Our starting design is an 85-residue helical minibinder, and its target is the protein component of ribonuclease P from Spirochaetales.

The target sequence: MKGKGDYSFPRQERLKGRDEIREVFNRRKAVSCAGAKLLTLKNGLDHNRVAFTFSRKFGCAVERNRARRQGREAYRHLRGELKTGFDLVLLVYPGKDDFASRMQQLTELFRRAGLFEGPRIQEHS

The starting binder: HLTEEERIQEVKRISFNLAIEHFKDEENSDYKLRVFGGIAELIDELYPELSSPEGINKFVDEVHEVRPNEKLKKELRRDLLKLVQ

Folding the sequences together gives this model.
């Protein structure tokens, strides 16, 4: 049932290593927007890795899983426009939890972090 | 002598290193990331208070509330209080 869509998150794009996660949290580079924060660290790979986490007061496991799915879907819509080579941690705070809000948050965070490809984003169409 | 910026970096370094050690066998990545996210969130929220023993103790207690771990709580308190003594 992996579906014909591409909504599964590839294993190589998941940030799961203990030391790698620690290094992202130890970095000072963080950007914020209403309801979310993004931590970034260059990783030396040819792709990005992402992890989602939540404010300590976000909610129960069911709510966190739902928000994680929405965040992954929003990331999937944006990842083709991003620079590669970064480990990313998204920290989400309580608030509106719908896809449109998540898209707006990620777009703003990636903009503030300078992660969108410049003129090479392409699509001359 | 630590500046305020250096003290906050030491709080981060000590806290994340200890959390890594005490949750190294945790296979549920949600719990592990919640502890790390909670530490980061709490440092931002308590920043002005992390220069005092009272603020350090509040931070340690709040980290424990994210996911209880008595050994981590004791080690955090011990090591972080040294930064403000």
């Amino acid at each position: 049932m992996k579906g014909k869509g591409d909504y599964s998150f590839p294993r190589q794009e998941r940030l799961k290593g203990r030391d790698e996660i620690r290094e992202v949290f130890n970095r000072r580079k963080a950007v914020s927007c209403a309801g979310a924060k993004l931590l970034t660290l260059k990783n030396g790979l040819d792709h990005n890795r992402v992890a989602f986490t939540f404010s300590r007061k976000f909610g129960c496991a069911v709510e966190r899983n739902r928000a994680r799915r929405q965040g992954r879907e929003a990331y999937r819509h944006l990842r083709g426009e991003l620079k590669t080579g970064f480990d990313l941690v998204l920290l989400v705070y309580p608030g509106k939890d719908d896809f449109a809000s998540r898209m707006q948050q990620l777009t703003e965070l990636f903009r503030r972090a300078g992660l969108f490809e410049g003129p090479r984003i392409q699509e001359h169409s | 002598h630590l500046t305020e910026e250096e003290r906050i970096q030491e709080v981060k370094r000590i806290s994340f290193n200890l959390a890594i050690e005490h949750f190294k066998d945790e296979e549920n990545s949600d719990y592990k990331l919640r502890v790390f996210g909670g530490i980061a969130e709490l440092i931002d929220e308590l920043y002005p208070e992390l220069s005092s023993p009272e603020g350090i103790n509040k931070f340690v207690d709040e980290v424990h509330e994210v996911r209880p771990n008595e050994k981590l709580k004791k080690e955090l308190r011990r090591d972080l209080l040294k930064l403000v003594q």

Every structure and outcome here comes from computation, with nothing measured at the bench.

The binder lays its second helix across a strongly basic surface. Its Leu33, Phe36 and Ala40, with Phe16 from the first helix, cover a hydrophobic patch around target Ile21, Phe25 and Ala51. Its acidic side chains pair with target Lys37, Arg56, Arg64 and Arg68. This design is our reference until a mutation improves on it.

Binder Asp44, in the second helix, forms a salt bridge with target Lys37. Does D44R bring about stronger binding? No, predicted binding weakens sharply. No reliable bound arrangement emerges, plausibly because arginine turns an attraction to the lysine into repulsion.

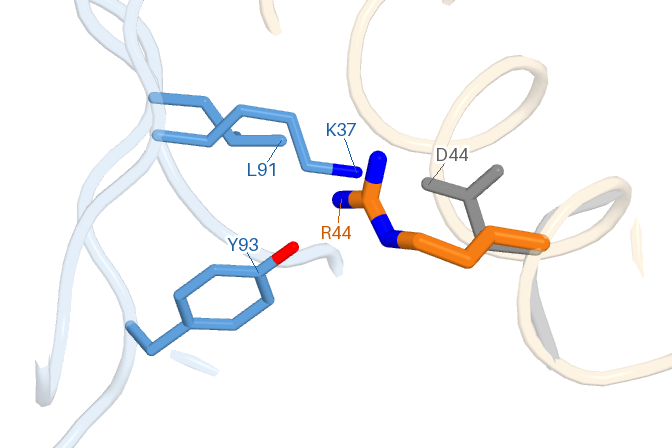
D44R is overlaid on the reference pose near target Lys37, Leu91 and Tyr93, with the old side chain gray, the new one orange and target residues blue. Throughout, dashed lines are the polar contacts of just the one model drawn; only those that persist from model to model count as bonds in the text.

On the same helix, binder Leu42 rests against target Arg56. Would you expect L42H to make a better or a worse binder? A far worse one, in the prediction, with no dependable placement on the target. Polar histidine may be a poor substitute for leucine against the arginine's hydrocarbon stem.

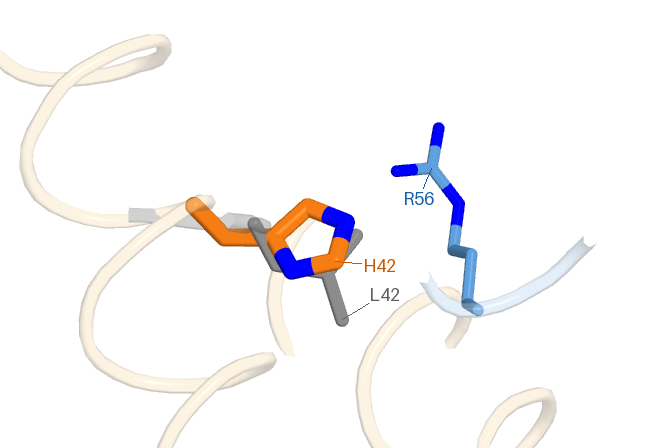
L42H is shown beside target Arg56.

Binder Asp30, early in the second helix, pairs with target Arg64 and Arg68. Does the D30E design hold on more tightly? Seemingly not; its predicted grip stays similar. Glutamate keeps the salt bridges and leans on Arg68, suggesting that either acid serves here.

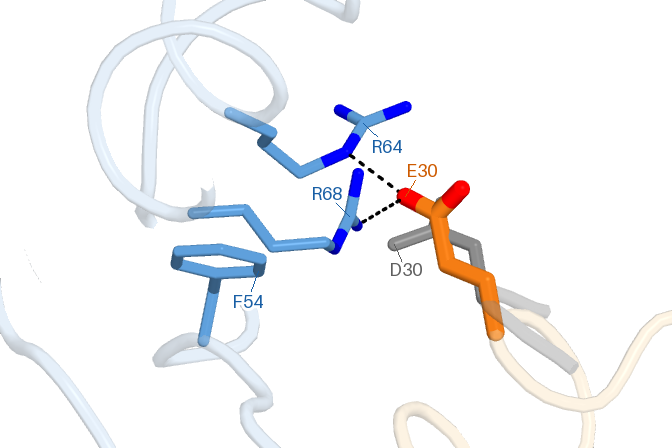
D30E appears with target Phe54, Arg64 and Arg68.

From the third helix, binder Glu62 makes a salt bridge to target Arg56. Is binding increased, decreased or unchanged by E62D? Essentially unchanged, as computed. The shorter aspartate has no lasting target contact, so this bridge seems dispensable, perhaps because binder Glu41 and Glu45 also pair with Arg56.

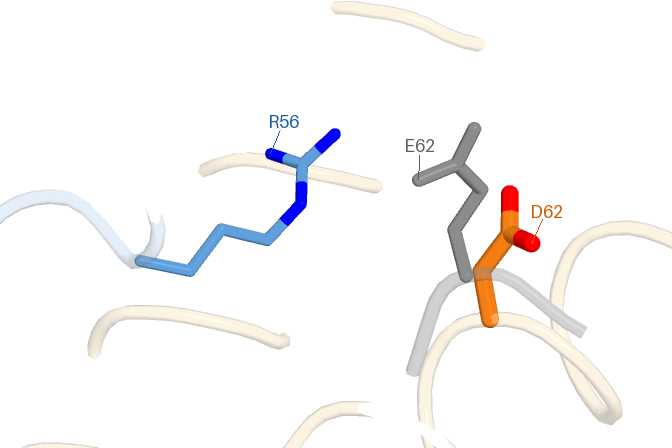
E62D is drawn with target Arg56.

Binder Leu33 nestles against target Ile21 and Ala51 and makes a backbone hydrogen bond with Thr53. Gain, loss or no change from L33A? A large predicted loss. The binder can no longer be placed with confidence, probably because alanine is too small to fill this hydrophobic spot.

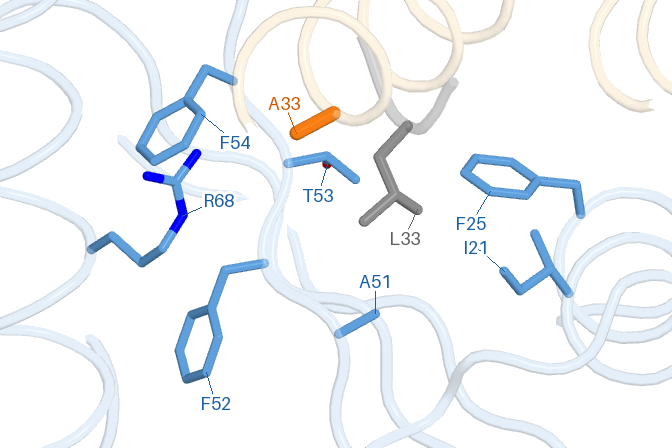
L33A is shown among target Ile21, Phe25, Ala51 and Thr53.

Binder Phe23, in the loop after the first helix, has no persistent contact with the target. Is F23M bad news for binding? No, the prediction is good news, and this design becomes the reference. Methionine has no regular partner either, but binder Arg34 gains a backbone hydrogen bond to target Thr53, and binder Glu41 meets target Leu91. The benefit may be indirect; the contacts leave its cause open.

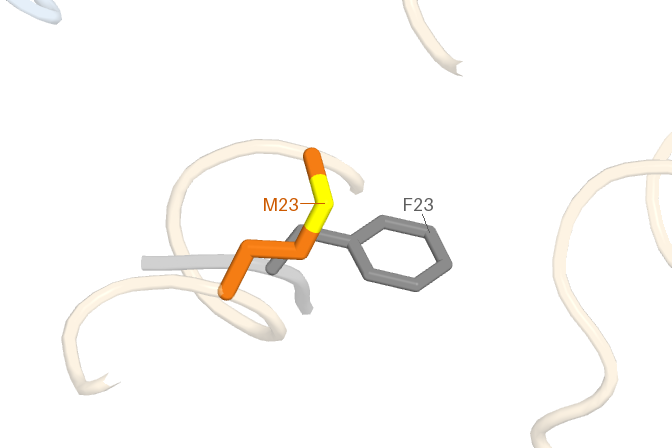
F23M is shown with no target residue near enough to draw.

Binder Glu41, in the second helix, hydrogen-bonds to target Ser55 and the Arg56 backbone, pairs with Arg56's charge and lies against Leu91. Does E41N strengthen binding over the reference? No, modelled binding weakens. Asparagine only grazes target Ser55, Arg56 and Tyr93, and being shorter and neutral, it could lack reach, charge or both.

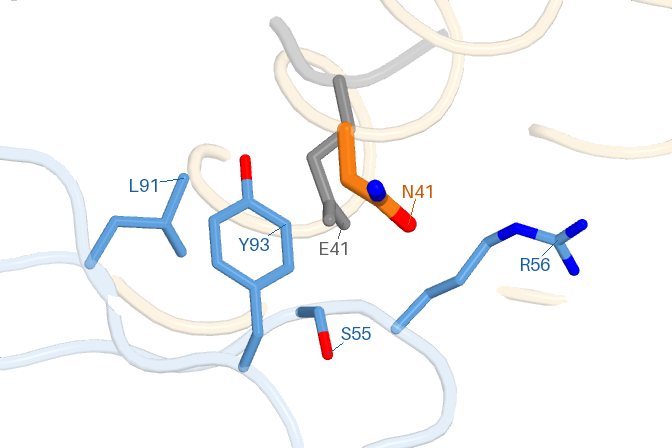
E41N appears with target Ser55, Arg56, Leu91 and Tyr93.

At the start of the second helix, binder Ser29 just brushes target Lys16. Does S29E give a better binder or a worse one? Neither; it is predicted to stay comparable. Glutamate forms no stable contact, so a nearby opposite charge apparently does not guarantee a salt bridge.

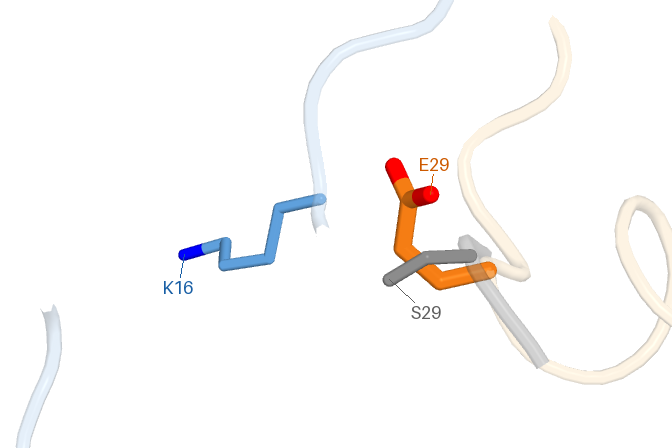
S29E is shown with target Lys16.

Binder Lys12, in the first helix, sits near target Arg28, another positive charge. Does K12L tighten the hold? Seemingly not; the computed grip loosens. Leucine removes the like charge but only skims target Phe25, Asn26 and Arg28, and these contacts do not readily explain the loss.

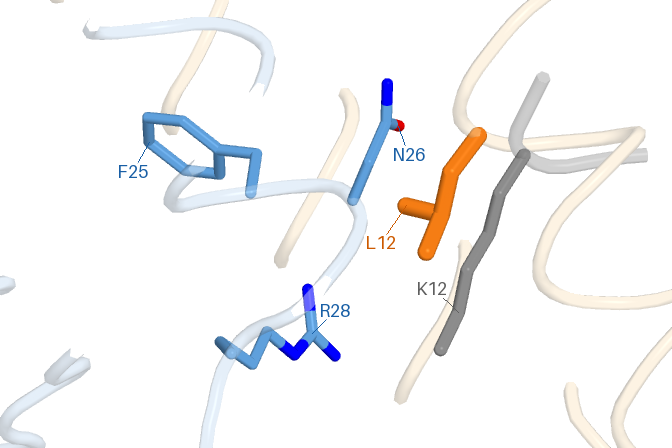
K12L is drawn beside target Phe25, Asn26 and Arg28.

In the current reference, binder Asp44 bridges to target Arg28 as well as Lys37. How would you classify binding after D44Q: increased, decreased or unchanged? Greatly decreased, by prediction. Glutamine hydrogen-bonds to Lys37, but the salt bridges vanish, and binder Glu41 loses its hydrogen bond to target Ser55. Polarity without negative charge appears insufficient here.

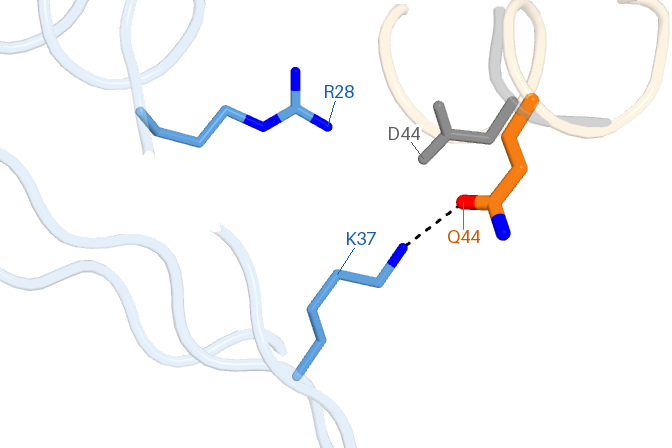
D44Q appears with target Arg28 and Lys37.

Return to binder Lys12, beside the like charge of target Arg28. Gain, loss or no change from K12R? A predicted gain, and the reference now carries K12R/F23M. The new arginine packs against Arg28, while binder Glu41 settles against target Arg56. Flat guanidinium groups can stack despite their shared charge, which may give arginine a contact that neither lysine nor leucine supplies.

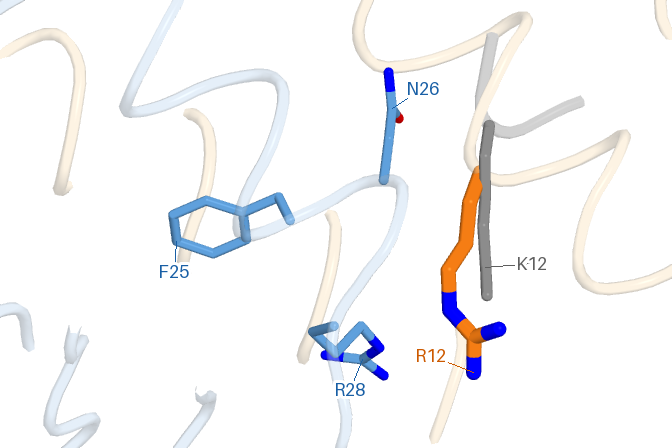
K12R is shown with target Phe25, Asn26 and Arg28.

Midway along the second helix, binder Phe36 touches target Ile21, Arg22 and Phe25. Does F36L spell bad news? Neither good nor bad, as predicted binding is about the same. Leucine retains only the contact with Phe25, which suggests that a smaller hydrophobic side chain is enough.

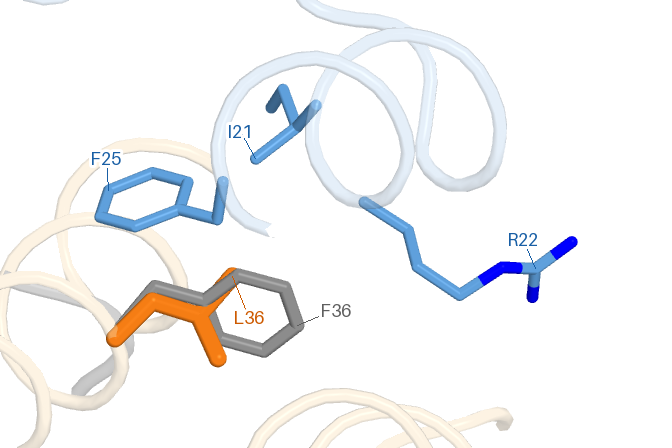
F36L is drawn among target Ile21, Arg22 and Phe25.

Binder Ile20, in the first helix, leans on target Arg18. Does stronger binding result from I20K? No, binding is predicted to weaken. Lysine gains a salt bridge to target Asp19 and a backbone hydrogen bond to Arg18, but brings positive charge close to Arg18 and Arg22. That repulsion may outweigh the added contacts.

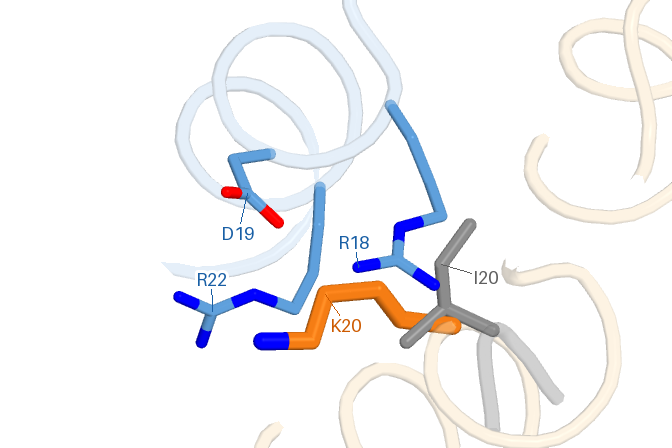
I20K appears beside target Arg18, Asp19 and Arg22.

Binder Lys32 also lies against target Arg18, from the second helix. Would you judge K32I a better or a worse binder? A better one, as modelled, and the reference becomes K12R/F23M/K32I. Isoleucine keeps the Arg18 contact and reaches target Ile21, although binder Arg34 loses its backbone bond to target Thr53. The likely advantage is wider hydrophobic coverage with less positive charge facing a basic surface.

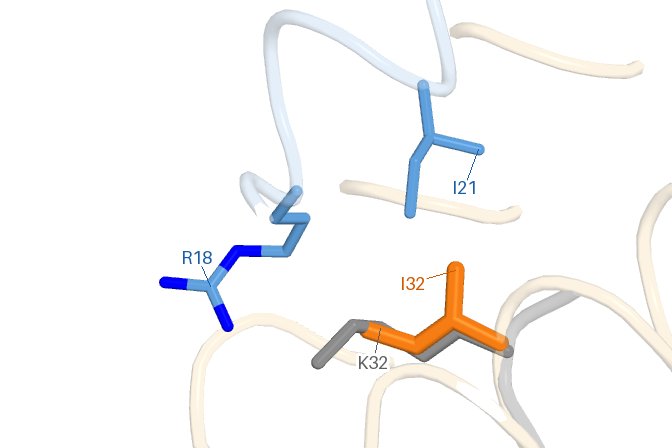
K32I is shown with target Arg18 and Ile21.

In this reference, binder Asp44 still pairs with target Lys37. Does the D44L design cling more tightly? Seemingly not; its predicted grip loosens drastically, leaving no trustworthy bound structure. Like arginine and glutamine, leucine removes the negative charge, the probable common cause.

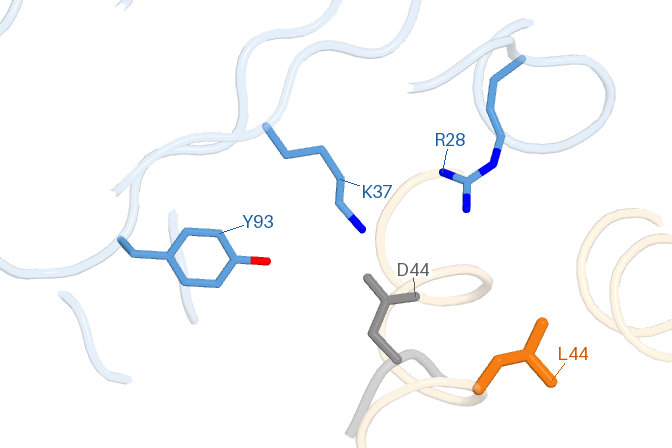
D44L is overlaid on the reference pose near target Arg28, Lys37 and Tyr93.

Binder Leu42 continues to sit against target Arg56. Does L42N leave binding increased, decreased or unchanged? Steeply decreased, in the computation, with the binder's position uncertain. Together with histidine, asparagine suggests that this site needs nonpolar packing.

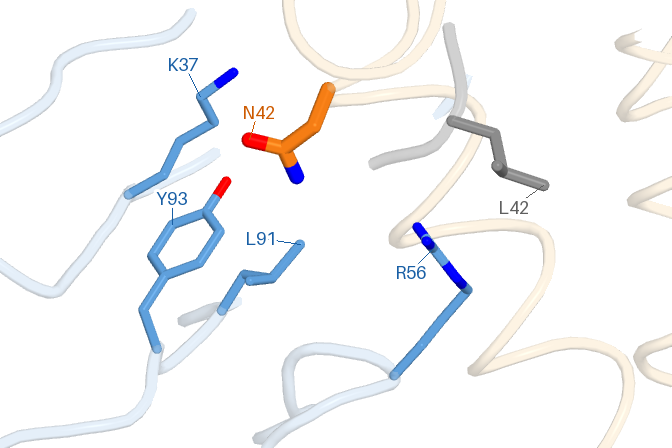
L42N is overlaid on the reference pose near target Lys37, Arg56, Leu91 and Tyr93.

Binder Glu41 now touches target Ser55, Arg56 and Tyr93, with its hydrogen bonds and salt bridge intact. Is E41D a gain, a loss or no change? No appreciable predicted change, so the reference stands. Aspartate gives up the Ser55 hydrogen bond and the Tyr93 contact but keeps the salt bridge and backbone bond to Arg56. Since similarly sized asparagine fares worse than glutamate, charge seems to matter more than length.

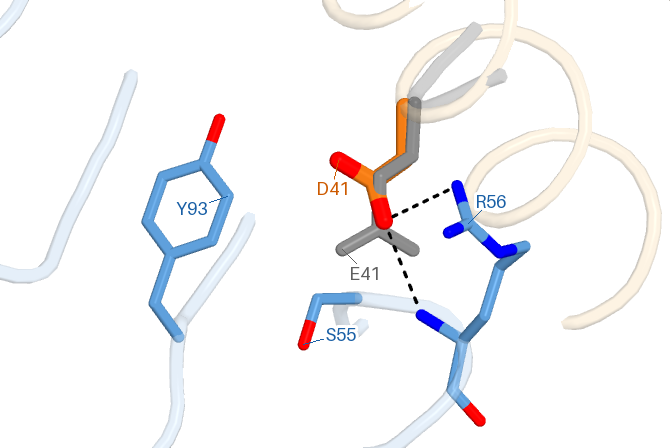
E41D appears with target Ser55, Arg56 and Tyr93.

The best design in the series is therefore K12R/F23M/K32I, predicted to bind far better than the start, with a confidently modelled interface.

Its sequence: HLTEEERIQEVRRISFNLAIEHMKDEENSDYILRVFGGIAELIDELYPELSSPEGINKFVDEVHEVRPNEKLKKELRRDLLKLVQ

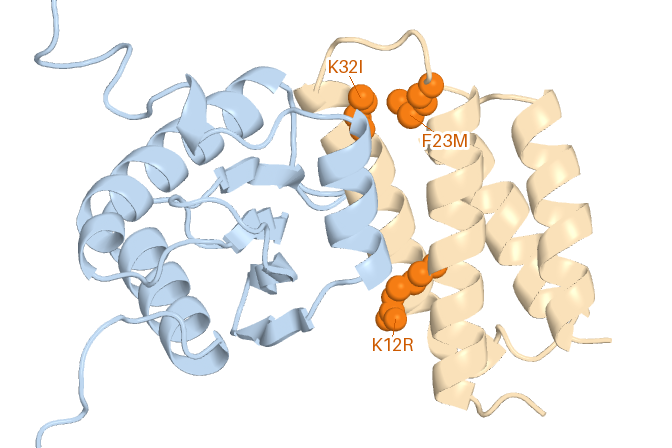
The whole K12R/F23M/K32I complex is shown with the target pale blue, the binder pale orange and the mutated side chains as orange spheres.

So what does this target want? The predictions favor a second helix that combines well-placed acids with hydrophobic bulk. On the binder, that means Asp44 facing target Lys37, either acid at position 41 engaging target Arg56, Leu42 against that same arginine, and Leu33 on target Ile21 and Ala51. Around this core, they favor isoleucine at binder position 32, arginine at 12 beside target Arg28 and, for unclear reasons, methionine at 23. They tolerate the mutations tried at binder positions 29, 30, 36 and 62.

The predictions count against removing the binder's negative charge at 41 or 44, shrinking Leu33 to alanine, making position 42 polar, or putting leucine at 12. At binder positions 20 and 32, next to target Arg18, they prefer isoleucine to lysine.